The target is peflin-like isoform X1 from Endopterygota, the insects that undergo complete metamorphosis, and the sequence used here may be just one domain of it. The site is a largely hydrophobic surface formed by several helices and their connecting loops, with a few charged residues among them.

Target sequence: MQSQEYNQGVQAEVQQLFTHVDKDRSGKISQRELQAALITAQGSNFSDTACNLMISMFDHDRSGTIDVHEFQLLYSYINQWLAVFRSCDKDQTGHIEEGELSHALQQMGFRFTPEFVNFLIKKSDLQNHKQMSVDQFIVICVQIQKFTDAFRAHDTGYTGVITLGFEEFLGIVLNCSM

Starting minibinder: MSQIQAFLIFVMLARNNFDLKDVISFKQKVEGDVYEYELKVKKGDEIYTHKFRATDNSWLFRLYDSNGNILYEELEEF

A model of the two together, with the target as the first chain:
């Protein structure tokens, strides 16, 4: 496919941002270039860990890079998640309290029970700090999204129930980096 | 509790106890809203068993050594 045709359906803002950070014009951006793009577009300096996880949502060939269409999808997720975080961070401290996490996840459309959300809070690093940074929030969102996508990929009948054999279990755990 | 939630809880409770290369078996049983998982891991000569059962109002996780002793247990009721 031609590069022009490949770029069809990409918003101009996203294309301009992608072109700005793709300095070698490879058509792919790395973790470092994603980090730069998010600083430019959002003013957010995400950790290497968070950016690597973001790339991993789309980096199926494990090249460590994503193309402009994958970046647009990722950027859409990031914008939605940041909007929710900012709505909960009323004091603009760059952190939300652990109690606010339950509300934030619900606002993003994760239909989890309060018991499951409480489990996430207890098992995250949050219990050591009582607060969650925007970086930690994004990491949790990426992990949940990757696992949900993997589950749904196995639920081809859309029943909400999957049967996993040995290899399917290993595949899910490996690919979600949990 | 949905299956995806039950499975996530199980993986998050078990994941820190093993390397993937050491896993020797995985079994599940799903009946209605009851979800059960069993994972066996071999470390050296020892086999460790992770068992999980979730219902609409509780879940229970246990880690067993090869002799059947409970090494770790976590229960939530809701």
């Amino acid at each position: 496919m031609q590069s022009q045709e490949y770029n069809q359906g990409v918003q101009a803002e996203v294309q301009q941002l992608f072109t700005h950070v793709d300095k070698d014009r490879s058509g792919k951006i790395s973790q470092r270039e994603l980090q730069a793009a998010l600083i430019t577009a959002q003013g957010s300096n995400f950790s290497d860990t968070a950016c690597n996880l973001m790339i991993s949502m789309f980096d199926h060939d494990r090249s460590g890079t994503i193309d402009v269409h994958e970046f647009q999808l990722l950027y859409s997720y990031i914008n939605q998640w940041l909007a929710v975080f900012r709505s909960c961070d009323k004091d603009q401290t760059g952190h939300i309290e652990e109690g606010e996490l339950s509300h934030a996840l619900q606002q993003m459309g994760f239909r989890f029970t309060p018991e499951f959300v409480n489990f996430l809070i207890k098992k995250s690093d949050l219990q050591n700090h009582k607060q969650m940074s925007v970086d930690q929030f994004i990491v949790i969102c990426v992990q949940i999204q990757k696992f949900t996508d993997a589950f749904r990929a196995h639920d081809t009948g859309y029943t909400g129930v999957i049967t996993l054999g040995f290899e399917e279990f290993l595949g899910i755990v490996l690919n979600c980096s949990m | 509790m949905s299956q995806i939630q039950a499975f996530l809880i199980f993986v998050m409770l078990a994941r820190n106890n093993f390397d993937l290369k050491d896993v020797i078996s995985f079994k599940q049983k799903v009946e209605g809203d009851v979800y059960e998982y069993e994972l066996k891991v071999k470390k050296g000569d020892e086999i460790y068993t992770h068992k999980f059962r979730a219902t609409d109002n509780s879940w229970l996780f246990r880690l067993y050594d090869s002799n059947g002793n409970i090494l770790y247990e976590e229960l939530e009721e809701f």

Nothing here has been measured: every structure and outcome is a computed prediction. Each variant is built on the working design, meaning the best so far, and compared with it. The binder has 78 residues, so any residue numbered above 100 belongs to the target. At the start, the binder's first helix lies along the site, with a loop and strands alongside.

The first variant changes F to V at position 26, in the first strand, where the ring rests against target L164 and F169. Should this mutation go into an affinity-maturation round? No; it is predicted to undermine binding severely. The variant has no reliable bound arrangement to inspect, but valine is probably too small to cover the same hydrophobic patch.

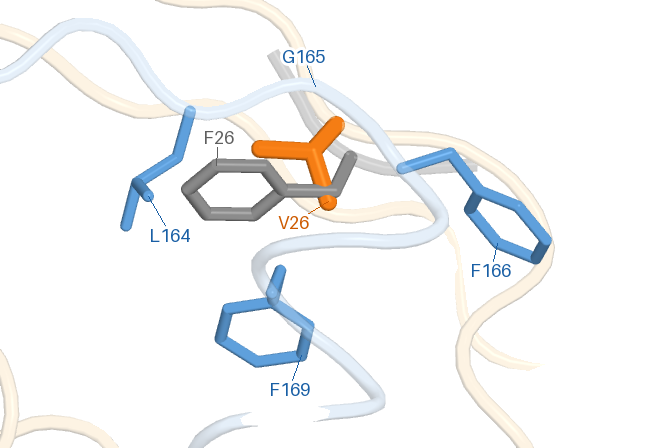
F to V at position 26, overlaid on the earlier pose, with the old side chain gray, the new one orange and target L164, F166 and F169 blue. The close-ups each come from a single predicted structure, whose polar contacts are dashed; the text goes by what most predictions agree on, which may be fewer bonds.

In the first helix, R15 touches target M178 and hydrogen-bonds to its backbone. Will R to K at position 15 let the binder engage the target more strongly? No, less strongly, according to the prediction. The binder's placement becomes uncertain. Lysine keeps the charge, so arginine's reach or shape may matter in this setting.

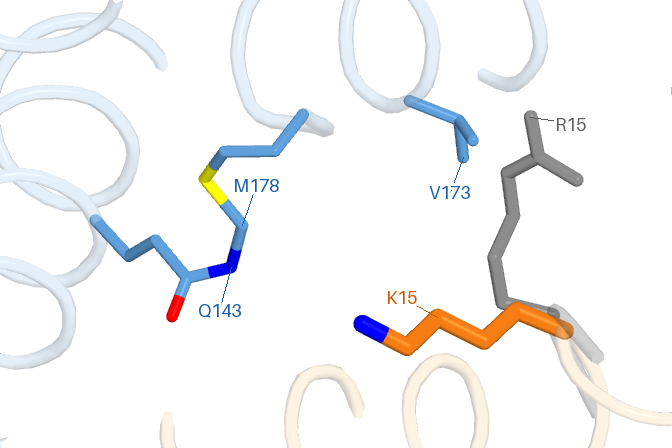
R to K at position 15, with target Q143, V173 and M178.

On the same helix, L8 sits among target F116, F147 and M178. Does L to M at position 8 make a better or a worse binder? A far worse one, as modelled. No dependable complex emerges, so the contacts cannot explain why such a mild substitution costs so much.

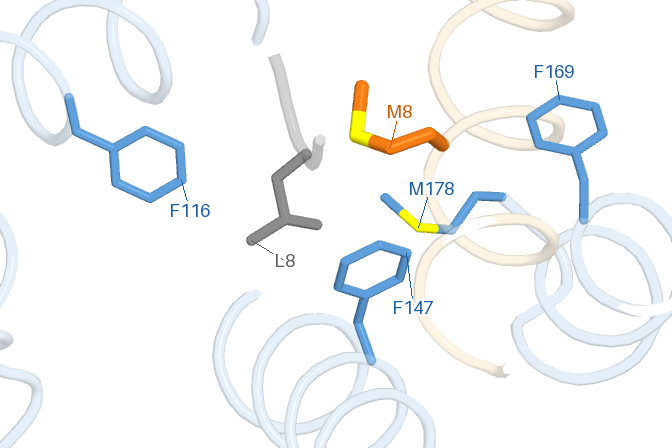
L to M at position 8, overlaid on the earlier pose, with target F116, F147, F169 and M178.

Farther along the helix, N16 makes no lasting contact with the target. Does N to D at position 16 leave binding intact? Yes, predicted binding is essentially untouched. D16 forms a salt bridge with target K123, which also gains a hydrogen bond to the backbone of M12, while Q28 loses its bond to the backbone of L164. These changes may offset each other. The starting sequence remains the working design.

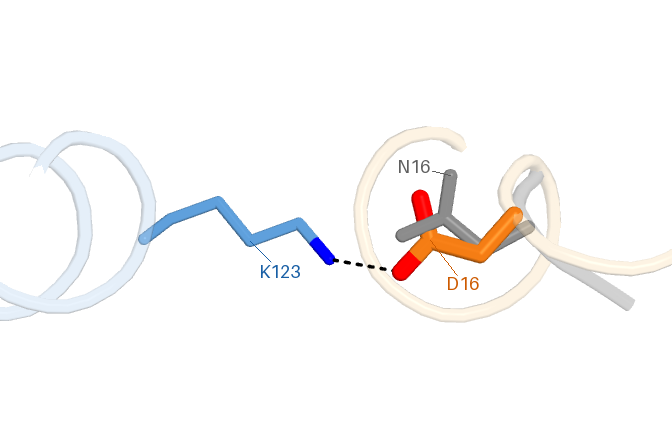
N to D at position 16, with target K123.

The next variant combines L to M at position 8, N to D at position 16 and K to R at position 21, in the loop after the helix. Of the original residues, only L8 steadily meets the target, at F116, F147 and M178. Should this trio go into affinity maturation? Yes; it is predicted to boost binding greatly, and all three mutations enter the working design.

M8 keeps F116 and F147 and trades M178 for I144, D16 pairs with K123, and R21 leans on L174. Q5 gains a hydrogen bond to the backbone of T113, while V11 and R15 let go of M178. The helix may be settling differently, in a way that suits methionine. No single mutation can take the credit: alone, M8 is very harmful, D16 is neutral and R21 is untested.

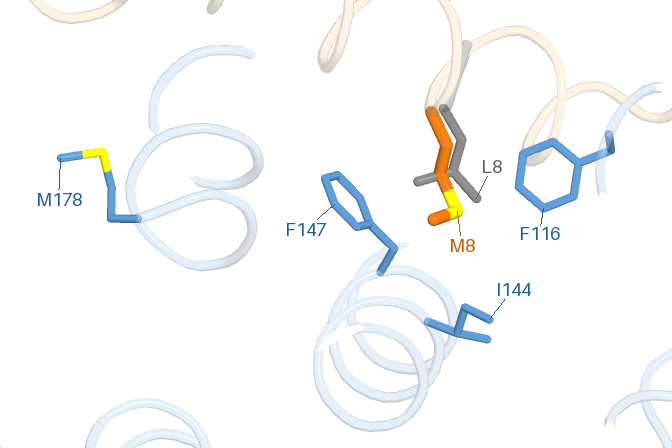
L to M at position 8, with target F116, I144, F147 and M178.

Early in the helix, Q5 now touches target F112 and F116 and hydrogen-bonds to T113, including its backbone. Will Q to E at position 5 let the binder engage more strongly? Yes, modelled binding is stronger, and E5 is carried forward. It keeps those interactions and fits against T113 as well, while V11 gains contact with F147. A carboxylate is probably a better hydrogen-bond acceptor for this loop than the similarly sized amide.

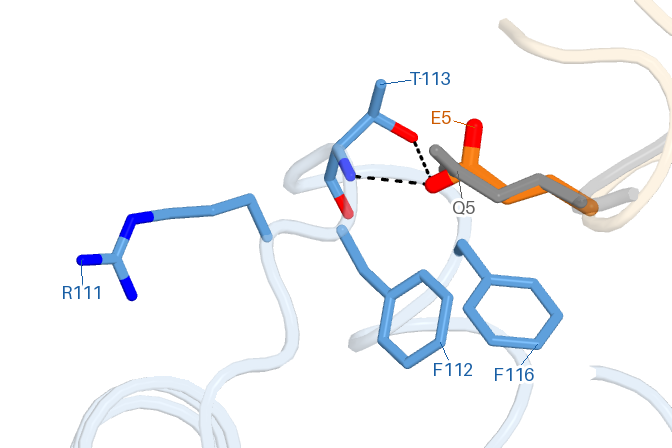
Q to E at position 5, with target R111, F112, T113 and F116.

Now take M to W at position 1, E to K at position 5 and M to R at position 12. The terminal M1 only grazes target T113 and E115, E5 engages F112, T113 and F116, and the helical M12 lies against F119 and L120, its backbone bonded to K123. Would you judge the result a better or a worse binder? The prediction is a much worse binder, with no trustworthy placement. Lysine cannot accept glutamate's hydrogen bonds, and arginine brings charge to a hydrophobic patch; either could contribute, as could the bulky tryptophan.

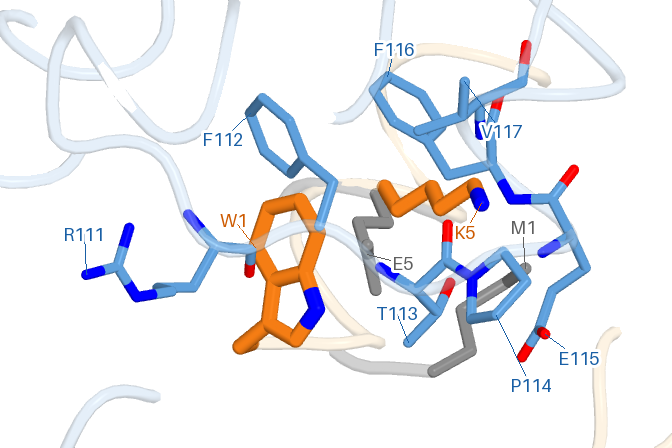
E to K at position 5 and M to W at position 1, overlaid on the earlier pose, with target residues R111 through V117.

Another variant changes Q to H at position 3, E to Y at position 5 and M to K at position 8, all in the helix. Q3 touches target F151, V161 and I162 and bonds to the backbone of I162; E5 holds the T113 loop; M8 meets F116, I144 and F147. Is binding left intact? No, computed binding is badly impaired, and the complex is too uncertain to read. Burying lysine among hydrophobic residues is a plausible cost, though the three effects cannot be separated.

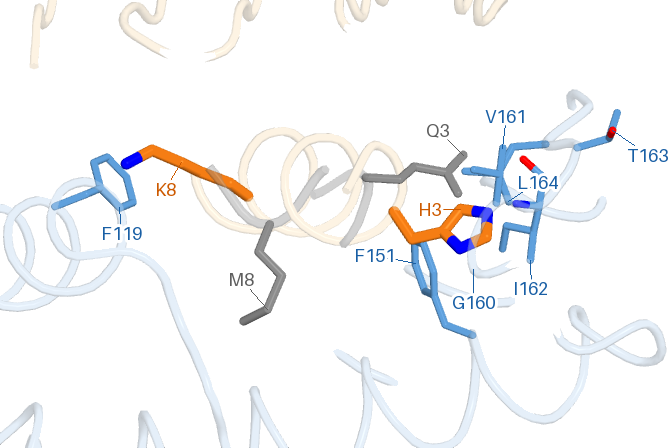
Q to H at position 3 and M to K at position 8, overlaid on the earlier pose, with target F119, F151, V161 and I162.

In the loop, L20 rests on target V173 and L174, while F10 in the helix just brushes F169 and I24 in the first strand skims F166. Should F to Y at position 10, L to Y at position 20 and I to L at position 24 go forward together? No; they are expected to weaken binding. Y10 meets F169 more fully, Y20 exchanges L174 for F169, and L24 stays marginal. Two new hydroxyl groups may be a poor match for this oily surface.

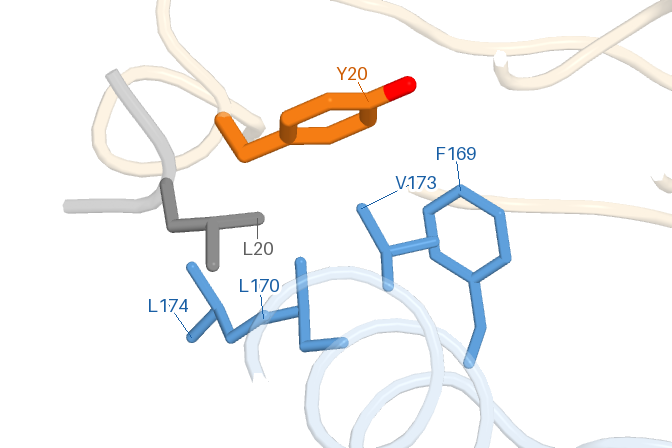
L to Y at position 20, with target F169, L170, V173 and L174.

Consider I to M at position 4, V to A at position 23 and V to I at position 30. The helical I4 contacts target F147, T148 and F151, the loop's V23 contacts F166 and L170, and the strand's V30 contacts V161. Will this variant engage more strongly? No, about as strongly in the model, so it is not adopted. M4 loses F147, A23 loses L170, I30 only grazes V161 and I162, and F7 loses F151. The remaining hydrophobic contacts apparently suffice.

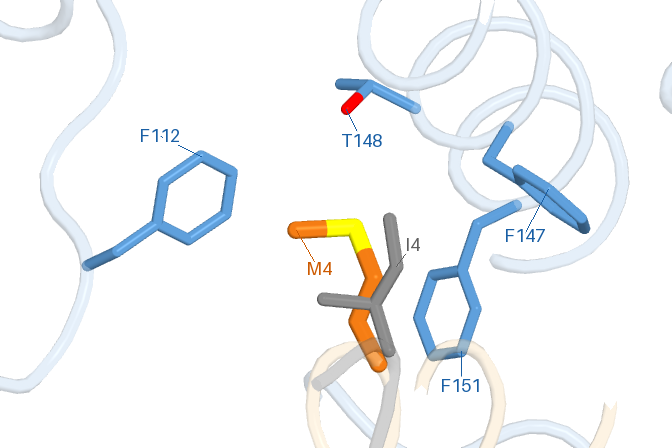
I to M at position 4, with target F112, F147, T148 and F151.

K27, in the first strand, has no steady partner on the target. Does K to S at position 27 make a better or a worse binder? Neither; predicted binding stays comparable, and K27 is retained. Serine finds no partner either, which suggests that this side chain lies outside the interface.

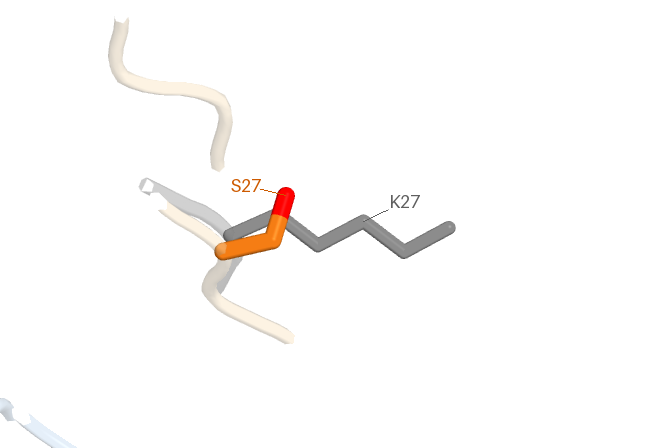
K to S at position 27, with no target residue near enough to be drawn.

From the second strand, L39 reaches target F169. Does L to V at position 39 leave binding intact? Yes, it is computed to be essentially unchanged, and the working design keeps leucine. Valine still touches F169, although Q28 slips off L164. A smaller hydrophobic residue seems adequate here.

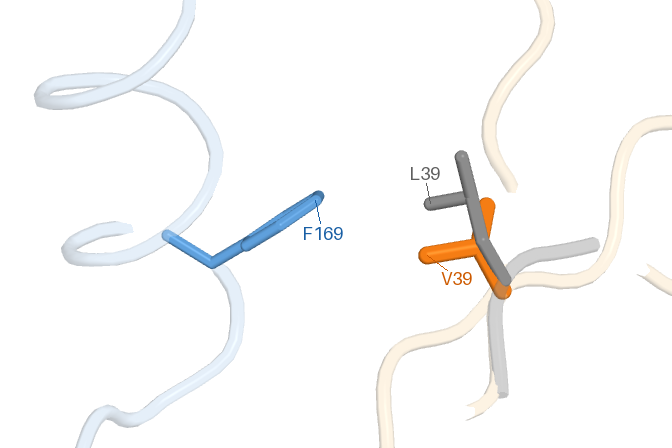
L to V at position 39, with target F169.

The helical F7 nestles among target F147, F151, L164, F169 and I172. Q3 meets F151, V161 and I162, and the loop's V23 covers F166 and L170. Should Q to N at position 3, F to K at position 7 and V to S at position 23 enter affinity maturation? No; together they sharply reduce predicted binding. N3 keeps only the hydrogen bond to the backbone of I162, K7 only L164 and S23 only F166, while V11 picks up F169. Replacing a well-enclosed ring with a charge is a likely cause, but all three positions lose contact.

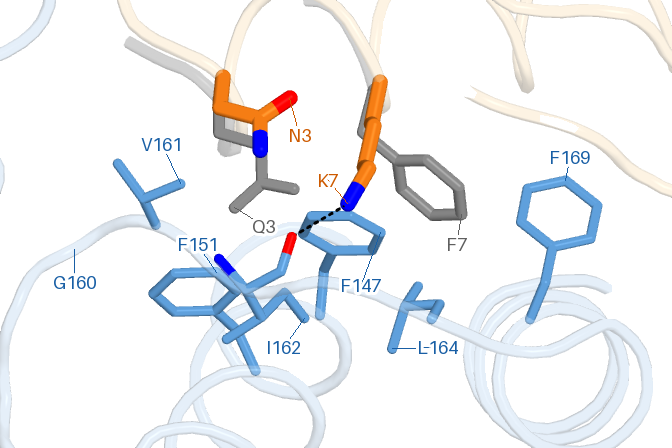
F to K at position 7 and Q to N at position 3, with target F147, F151, I162, L164 and F169.

In the fifth strand, E76 forms a salt bridge with target K122. Will E to I at position 76 strengthen engagement? No, modelled strength is about the same, and E76 stays. Isoleucine makes no lasting contact, and Q28 parts from L164. The bridge may be worth little because water competes for both charges.

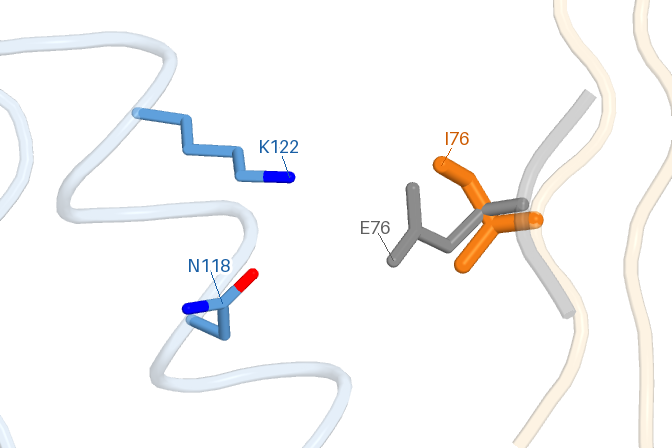
E to I at position 76, with target N118 and K122.

Take L to W at position 13 in the helix, with I to F at position 24 and F to S at position 26 in the first strand. L13 touches target F119, I24 skims F166, and F26 covers L164 and F169. Is this a better or a worse binder? Far worse, by prediction. W13 leaves F119, F24 remains peripheral, and S26 touches F166 and F169 but loses L164, as do F7 and Q28. Removing the ring at position 26 plausibly contributes, given the earlier result with valine alone.

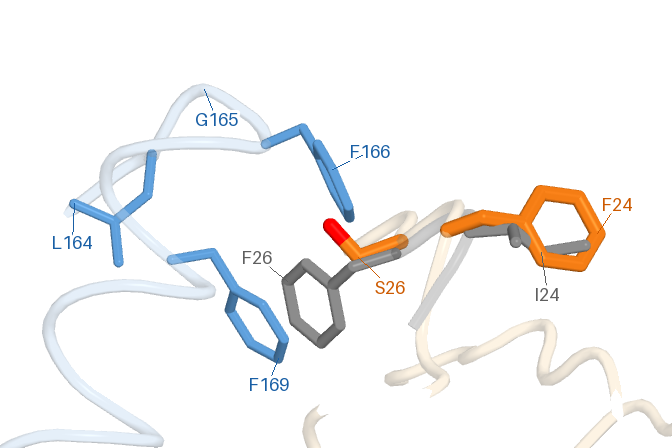
F to S at position 26 and I to F at position 24, with target L164, G165, F166 and F169.

The best design overall carries Q to E at position 5, L to M at position 8, N to D at position 16 and K to R at position 21. Its interface is confidently modelled, and it is predicted to bind far better than the start.

Final sequence: MSQIEAFMIFVMLARDNFDLRDVISFKQKVEGDVYEYELKVKKGDEIYTHKFRATDNSWLFRLYDSNGNILYEELEEF

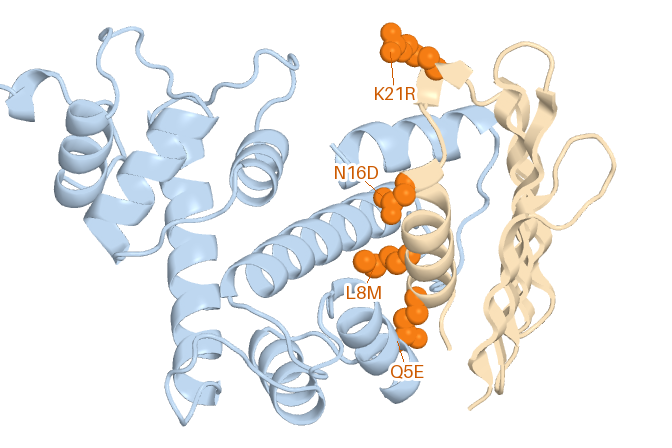
The whole final complex, with the target pale blue, the binder pale orange and side chains that differ from the start as orange spheres.

Against this target, the predictions favor a hydrophobic helical face: binder I4, F7, M8 and V11 around target F147, and I9, M12 and L13 around F119. Beside it, they favor an aromatic ring at position 26 over L164 and F169, and probably an aliphatic residue at position 20. Polar anchors flank this core, with Q3 bonding to the backbone of I162, glutamate at position 5 bonding to T113, and D16 pairing with K123. Methionine at position 8 is supported only in company with D16 and R21, so these are best kept together.

Positions 27, 39 and 76 tolerate the substitutions tried, as do 4, 23 and 30 when they stay nonpolar. The predictions argue against shrinking F26, against lysine at position 15 in the starting context, and against combinations that put tyrosines at 10 and 20 or positive charge at 5, 7, 8 or 12.